# Substitutions in a minibinder against Paenibacillus thioredoxin

A loop phenylalanine sits at the center of the binding site on this target, a thioredoxin from Paenibacillus. Leucines, valines, prolines and a tryptophan make the surrounding surface largely nonpolar. All structures and binding outcomes described here come from computation, and none has been measured.

Target sequence: MKRNLLIFGLALALAGLALFQHDRIDRNSSVYAAGRQELKVASPVPAFTLKGLDGGEYKVGGARDKPLMVNFWASWCGPCREEAPALKQVYDRYKGQFDLYAVNVTRGDELEAVKRFVNQAQFSFPVLLDTSGEAADAYRLLFVPTSFLIDRQGRLKEVIHVLPPDQLEDKIKRLIAS

Starting minibinder, 75 residues: MKKKFKKDGIEAFYGFNLESRTYAIFLNQADENGEQIILKDEDGEILEFDTEEELEKFAKENKLKLKPSSPLSRQ

In silico complex, binder last:
């Protein structure tokens, strides 16, 4: 049955579903998404500056000499705890070739619990404290853990949620080679 | 190929939604665009669970191999 009306009807239904889903996503995120900016692959990431647990200042955004992984996490987050050994292992293996900033979602977390988590996981990379939630908001953060892989030009290469250790390592190797 | 026999079903992971303060399930599978699949309902809404226990029950009932097995407790 070769009818343009059937094909046209199906296309309209699919377009309607896409528009409906898009509108609902915008509504659900309107409280948190000032400016309605989406992070897009190959686009510059939003800039921010945070203090680290070590007292230093760390800047994200713009060009850099090594690619960067920004990992958002919380000390009460079970999946974040399960991911922590893989983060440490991959960082220790490749640390001369990329940077990793572990950004704690400090709004809604306890600083002493953060310190205990970091000590138990033996993190060897900077831990940044997003106390105001500004970095999470700028990155449209919805889930923890979430990581943003950023190239040397400050452009977003990939968004990673939860992956097995071998897949995480493959993503980092690709980031380094990019 | 040495790790191929470790796959016994669809591995699943979960994360916490900071806006709705609920849990959601991520599959160890990618869609046709290479993005990790988040479980959604019939209407295309993300399946959300108020507690880890509800999420774990759903995963068991649907034969998802959930990881991690020890949510916010260290147990």
């Amino acid at each position: 049955m070769k009818r343009n009306l059937l094909i046209f009807g199906l296309a309209l239904a699919l377009a309607g579903l896409a528009l409906f889903q898009h509108d609902r996503i915008d509504r659900n995120s309107s409280v948190y998404a000032a400016g309605r900016q989406e992070l897009k692959v190959a686009s510059p990431v939003p800039a921010f500056t945070l203090k680290g647990l070590d007292g230093g200042e760390y800047k994200v955004g713009g060009a850099r000499d090594k690619p960067l992984m920004v990992n958002f996490w919380a000390s009460w987050c079970g999946p974040c705890r399960e991911e922590a050994p893989a983060l440490k292992q991959v960082y220790d293996r490749y640390k001369g070739q990329f940077d990793l900033y572990a950004v704690n979602v400090t709004r809604g977390d306890e600083l002493e619990a953060v310190k205990r988590f970091v000590n138990q996981a033996q993190f060897s990379f900077p831990v940044l404290l997003d106390t105001s939630g500004e970095a999470a908001d700028a990155y449209r953060l919805l889930f923890v853990p979430t990581s943003f892989l950023i190239d040397r030009q400050g452009r977003l290469k990939e968004v990673i949620h939860v992956l097995p250790p071998d897949q995480l390592e493959d993503k980092i190797k690709r980031l380094i080679a990019s | 190929m040495k790790k191929k026999f470790k796959k016994d079903g669809i591995e699943a992971f979960y994360g916490f939604n900071l806006e709705s303060r609920t849990y959601a399930i991520f599959l160890n599978q990618a869609d046709e665009n290479g993005e990790q699949i988040i479980l959604k309902d019939e209407d295309g809404e993300i399946l959300e669970f108020d507690t880890e226990e509800e999420l774990e029950k759903f995963a068991k009932e649907n034969k998802l191999k959930l990881k991690p097995s020890s949510p916010l407790s260290r147990q």

In the starting model, binder residues Asn17, Ala24, Phe26, Ile38 and Ile46 gather around that phenylalanine, target Phe143. Binder Phe16 and Leu18 make backbone hydrogen bonds with target Val144 and Leu142, respectively, and both lie against target Trp76. Each variant is built on and compared with the parent sequence, the best design up to that point.

## Phe13Gln

Phe13, on the binder's first strand, rests against target Val162 and Pro164. Glutamine here is favored by the calculation, and the variant becomes the parent sequence.

Gln13 keeps Val162 but leaves Pro164. The binder shifts, and its Asn28 loses a hydrogen bond to target Gln167. These lost contacts do not explain the gain.

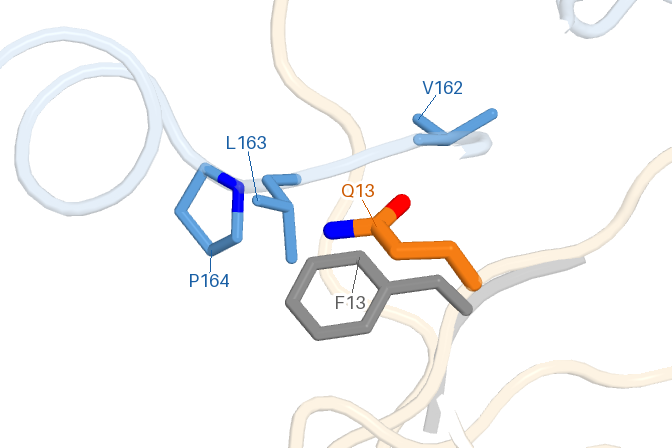
Phe13Gln near target Val162, Leu163 and Pro164, with the old binder overlaid on the new pose, the old side chain gray, the new one orange and target residues blue. In every panel, a dashed line is a polar contact in that particular model; the discussion ignores those that don't recur across predictions.

## Ser73Arg

Ser73, in a loop near the binder's C-terminus, only grazes target Glu82. The arginine variant ranks about level with the parent sequence and is not kept. Although arginine could in principle pair with the glutamate, Arg73 makes no lasting target contact.

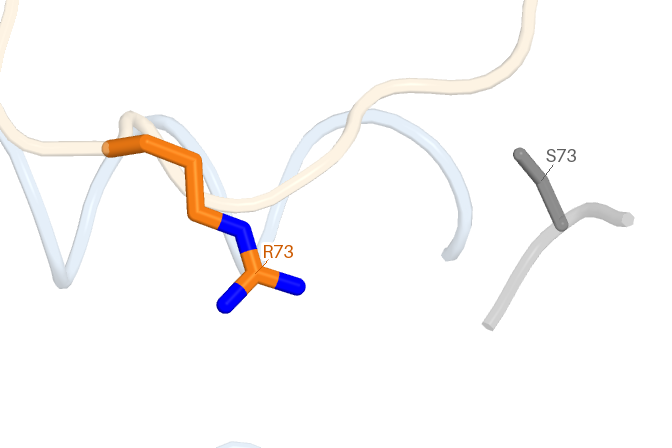
Ser73Arg in overlay, with no target residue near enough to draw.

## Glu35Tyr

Binder Glu35 lies in a loop and brushes target Ala33. With tyrosine, the design scores above the parent sequence, and the substitution is carried forward.

Tyr35 lies against target Glu38 and Val159 and hydrogen-bonds to the backbone of target Leu39. Its neighbors engage too: binder Gly34 and Gln36 gain backbone hydrogen bonds with Val159, and Gln36 meets target Leu163. The large ring with its polar tip probably bridges two segments of the target and helps seat the loop along the Val159 strand.

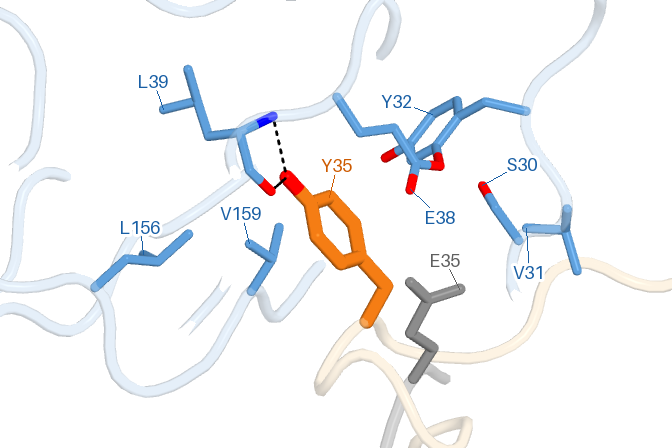
Glu35Tyr among target residues including Tyr32, Glu38, Leu39 and Val159.

## Lys7Glu

Lys7 occupies a binder loop with no persistent target contact. Reversing its charge leaves the ranking essentially unchanged, so lysine stays. Glu7 also finds no partner, which suggests that charge here matters little to the interface.

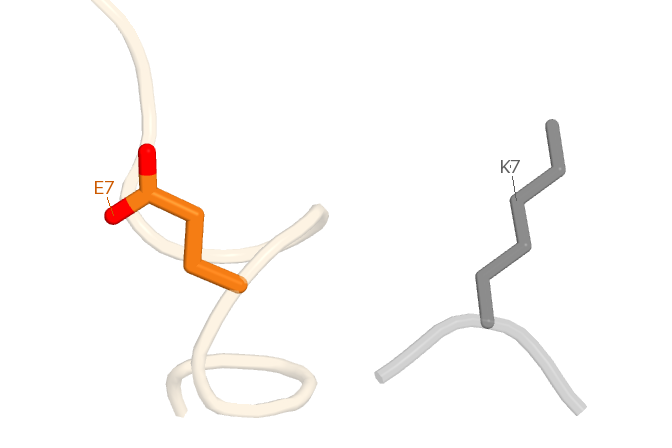
Lys7Glu in overlay, with no target residue within drawing range.

## Phe26Leu

Phe26, on the binder's second strand, touches target Phe143 and His161. Leucine brings a large predicted loss and is discarded.

Leu26 keeps His161 and picks up target Val162, but no longer reaches Phe143. Binder Gln36 also comes away from target Leu163. Hydrophobicity alone seems insufficient: the flat, nonpolar phenyl ring probably fits against the target's rings in a way that a branched side chain cannot.

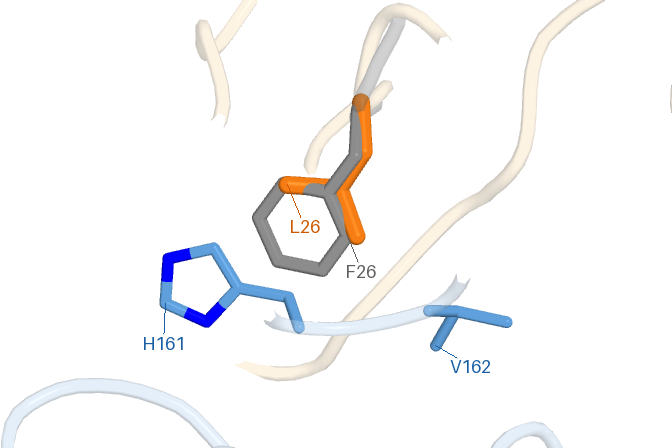
Phe26Leu in overlay beside target His161 and Val162.

## Ile38Val

Ile38 reaches from a binder loop to target Phe143. Valine, one carbon smaller, ranks higher and joins the parent sequence.

Val38 still touches Phe143, so the contacts offer no clear explanation. The pose moves, and the shorter side chain may let the binder settle more comfortably around the ring.

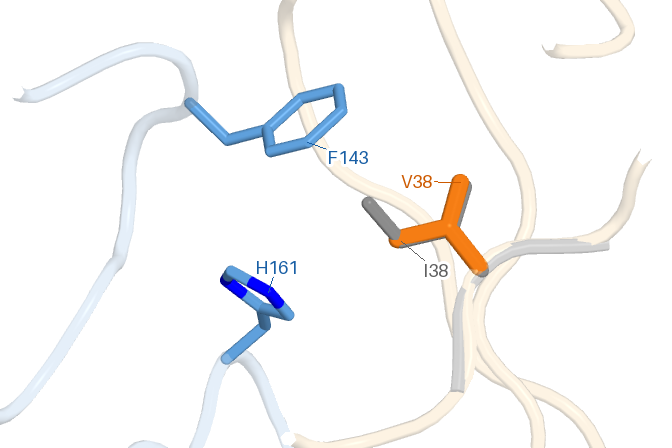
Ile38Val in overlay with target Phe143 and His161.

## Tyr35Gln

Binder Tyr35 contacts target Glu38 and Val159 and bonds to the Leu39 backbone. Glutamine is disfavored by the calculation, and tyrosine remains.

Gln35 holds on to Val159 and forms a hydrogen bond to target His161, but gives up Glu38 and Leu39. The new bond apparently cannot replace the bridge to that segment.

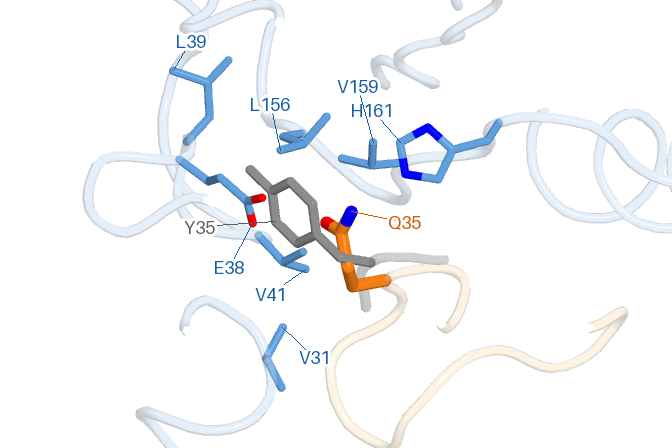
Tyr35Gln with target residues including Glu38, Leu39, Val159 and His161.

## Asn17His

Asn17, on the binder's first strand, sits against target Leu142 and Phe143. Histidine scores about the same, and the parent sequence stands.

His17 retains only Phe143, and binder Glu19 also loses Leu142, while binder Asn28 gains contact with target Gln167. These changes may roughly cancel.

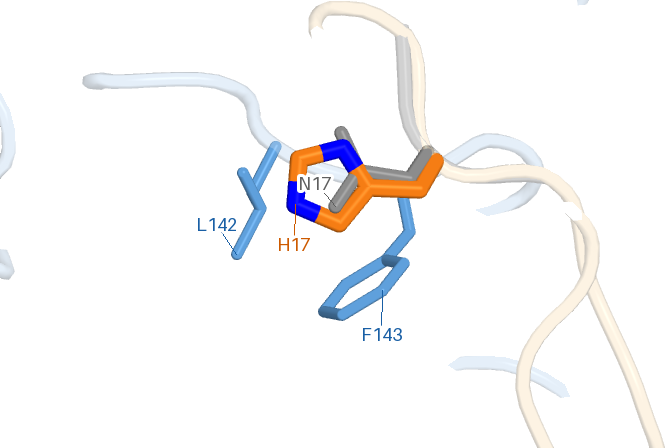
Asn17His next to target Leu142 and Phe143.

## Tyr35Ile

This substitution puts a branched aliphatic side chain where binder Tyr35 links target Val159 with Glu38 and Leu39. The variant ranks lower and is set aside.

Ile35 touches Val159 alone. Elsewhere, binder Gln13 gains target Leu163 and binder Phe26 gains target Val162, but these additions seem not to compensate for the missing reach and hydrogen bond of tyrosine.

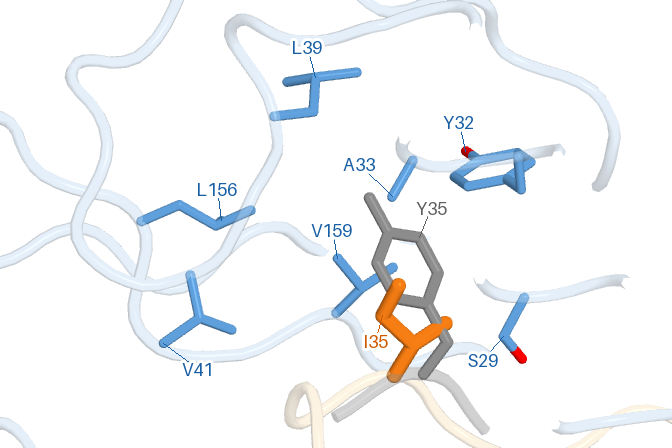
Tyr35Ile amid target residues including Leu39, Val41, Leu156 and Val159.

## Asn28Val

Binder loop residue Asn28 leans on target Pro164. Valine scores below the parent sequence and is not adopted.

Val28 makes only glancing contact with target Leu163, Pro164 and Gln167, although binder Gln13 now reaches Leu163 and binder Lys67 reaches Pro164. Branching close to the backbone may suit this loop less well than asparagine's shape does.

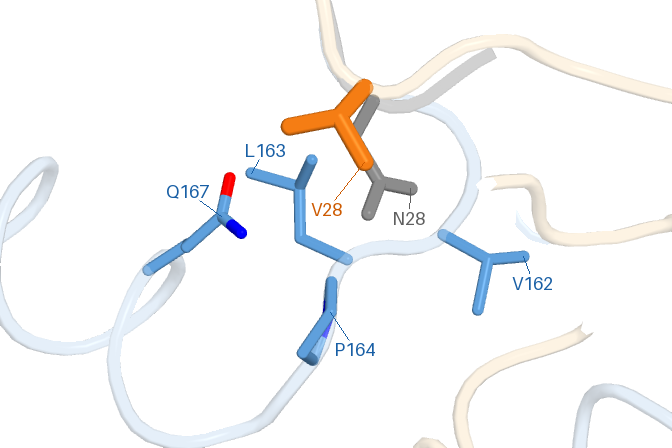
Asn28Val facing target Val162, Leu163, Pro164 and Gln167.

## Phe58Leu

Phe58 belongs to the binder's helix and has no stable contact with the target. The leucine variant shows a predicted loss, so phenylalanine is retained.

Leu58 has no regular target partner either, leaving the result unexplained by interface contacts. One possibility is that the larger ring supports the binder's own fold.

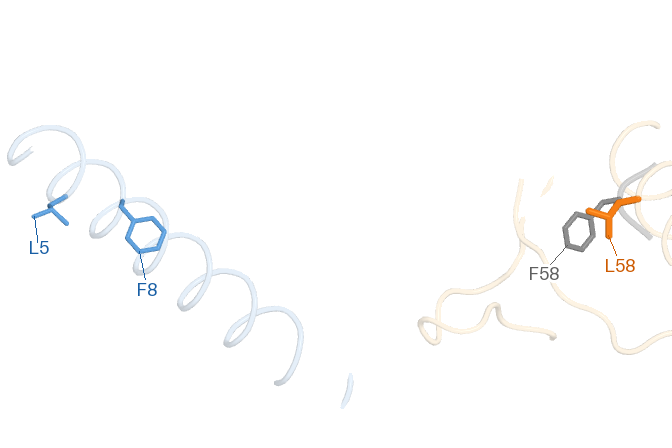
Phe58Leu with target Leu5 and Phe8.

## Gln36Leu

Binder Gln36 pairs backbone to backbone with target Val159, hydrogen-bonds to the backbones of target His161 and Val162, and lies against His161 and Leu163. Leucine is strongly disfavored by the calculation and is dropped.

Leu36 keeps only the His161 contact. The hydrogen bonds disappear, including the one with Val159, and binder Val38 loses target Phe143. A leucine side chain cannot bond to exposed backbone groups, so the substitution likely removes an anchor that positions the whole loop.

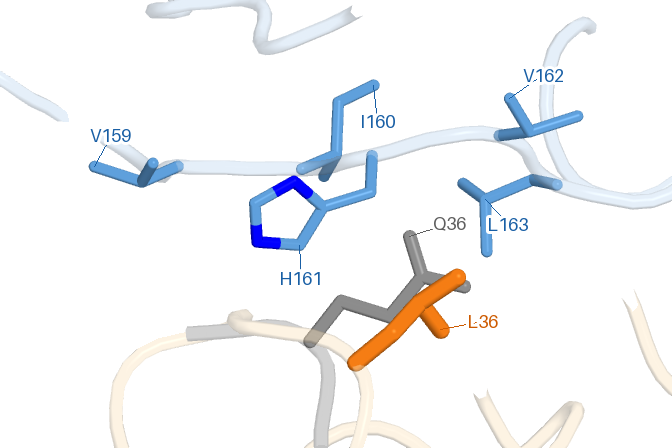
Gln36Leu along the target stretch from Val159 to Leu163.

## Phe26Tyr

Tyrosine adds a hydroxyl to the ring of binder Phe26, which meets target Phe143 and His161. The variant scores below the parent sequence, which keeps phenylalanine.

Tyr26 has the same partners, so contacts alone do not account for the loss. The hydroxyl may be crowded or poorly solvated in a space suited to a nonpolar ring. Keeping the ring could explain why the penalty is smaller than with leucine.

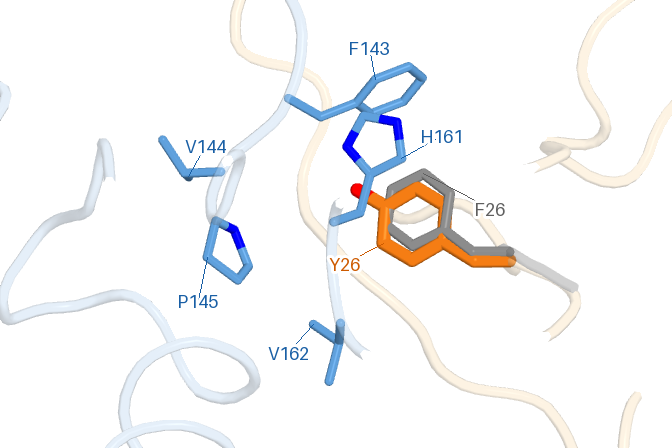
Phe26Tyr beside target Phe143, Val144, Pro145, His161 and Val162.

## Tyr35Met

Long, flexible methionine replaces binder Tyr35, the partner of target Glu38, Leu39 and Val159. The result is a predicted loss, and the substitution is not carried forward.

Met35 contacts only Val159. Like glutamate, glutamine and isoleucine, it fails to engage Glu38 and Leu39, supporting the inference that tyrosine's advantage lies in that bridge.

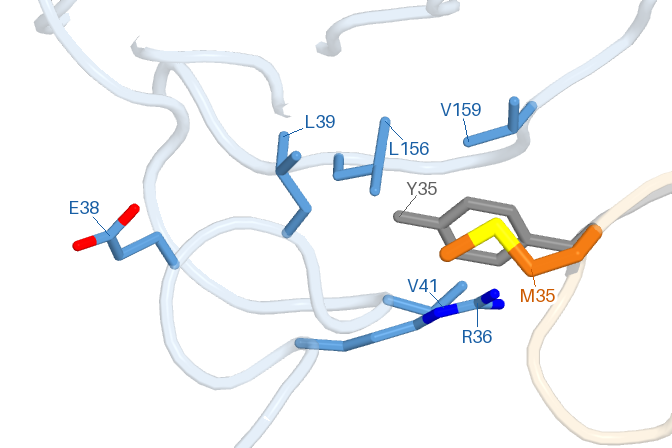
Tyr35Met with target residues including Glu38, Leu39, Val41 and Val159.

## Lys67Arg

Lys67, in a binder loop, makes marginal contact with target Glu82. Arginine is neither favored nor disfavored to any clear degree, and the parent sequence is unchanged.

Arg67 forms no consistent target contact, while binder Asn28 gains target Leu163 and Gln167. As at position 73, an arginine produces no stable salt bridge to Glu82.

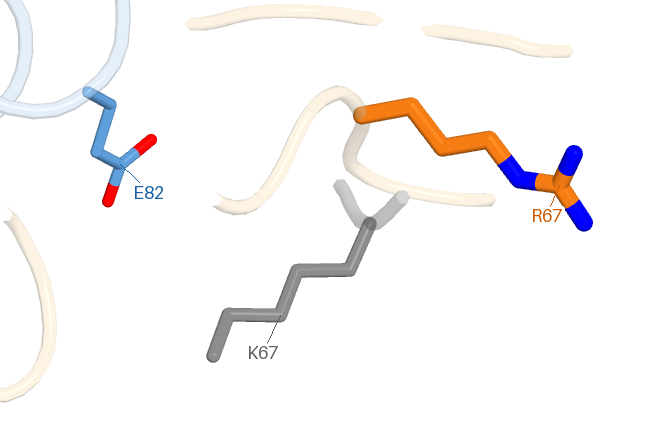
Lys67Arg near target Glu82.

## Phe13Gln/Glu35Tyr/Ile38Val

The best design overall carries Phe13Gln/Glu35Tyr/Ile38Val. It ranks far higher than the starting design, and its interface is predicted with confidence. The pose shifts in every variant along the way, so each outcome may reflect repositioning as well as local chemistry.

Final sequence: MKKKFKKDGIEAQYGFNLESRTYAIFLNQADENGYQIVLKDEDGEILEFDTEEELEKFAKENKLKLKPSSPLSRQ

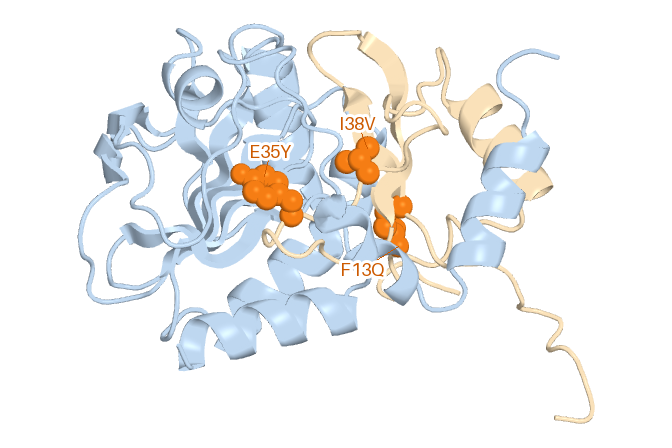
The final complex, with the target pale blue, the binder pale orange and the side chains of Phe13Gln/Glu35Tyr/Ile38Val as orange spheres.

## What this target wants from a binder

The predictions favor a binder that surrounds target Phe143 with mostly nonpolar side chains and hydrogen-bonds to the nearby backbone. Binder Phe16 and Leu18 cover target Trp76 and pair with the backbone at Val144 and Leu142, though no variant tests them. Against Phe143, the calculation prefers phenylalanine at binder position 26 and valine over isoleucine at 38.

Along target Val159 to Leu163, the binder loop at positions 34 to 36 carries the modelled interface. Tyrosine is favored at 35, where it reaches across to target Glu38 and Leu39, and glutamine at 36, where it bonds to the target backbone. Near target Val162 and Pro164, the polar binder residues Gln13 and Asn28 rank above the nonpolar alternatives tried.

The predictions argue most strongly against leucine at binder position 26 or 36. They also disfavor tyrosine at 26, the nonaromatic residues tried at 35, valine at 28 and leucine at 58. Charged substitutions at the peripheral positions 7, 67 and 73 bring no clear predicted gain.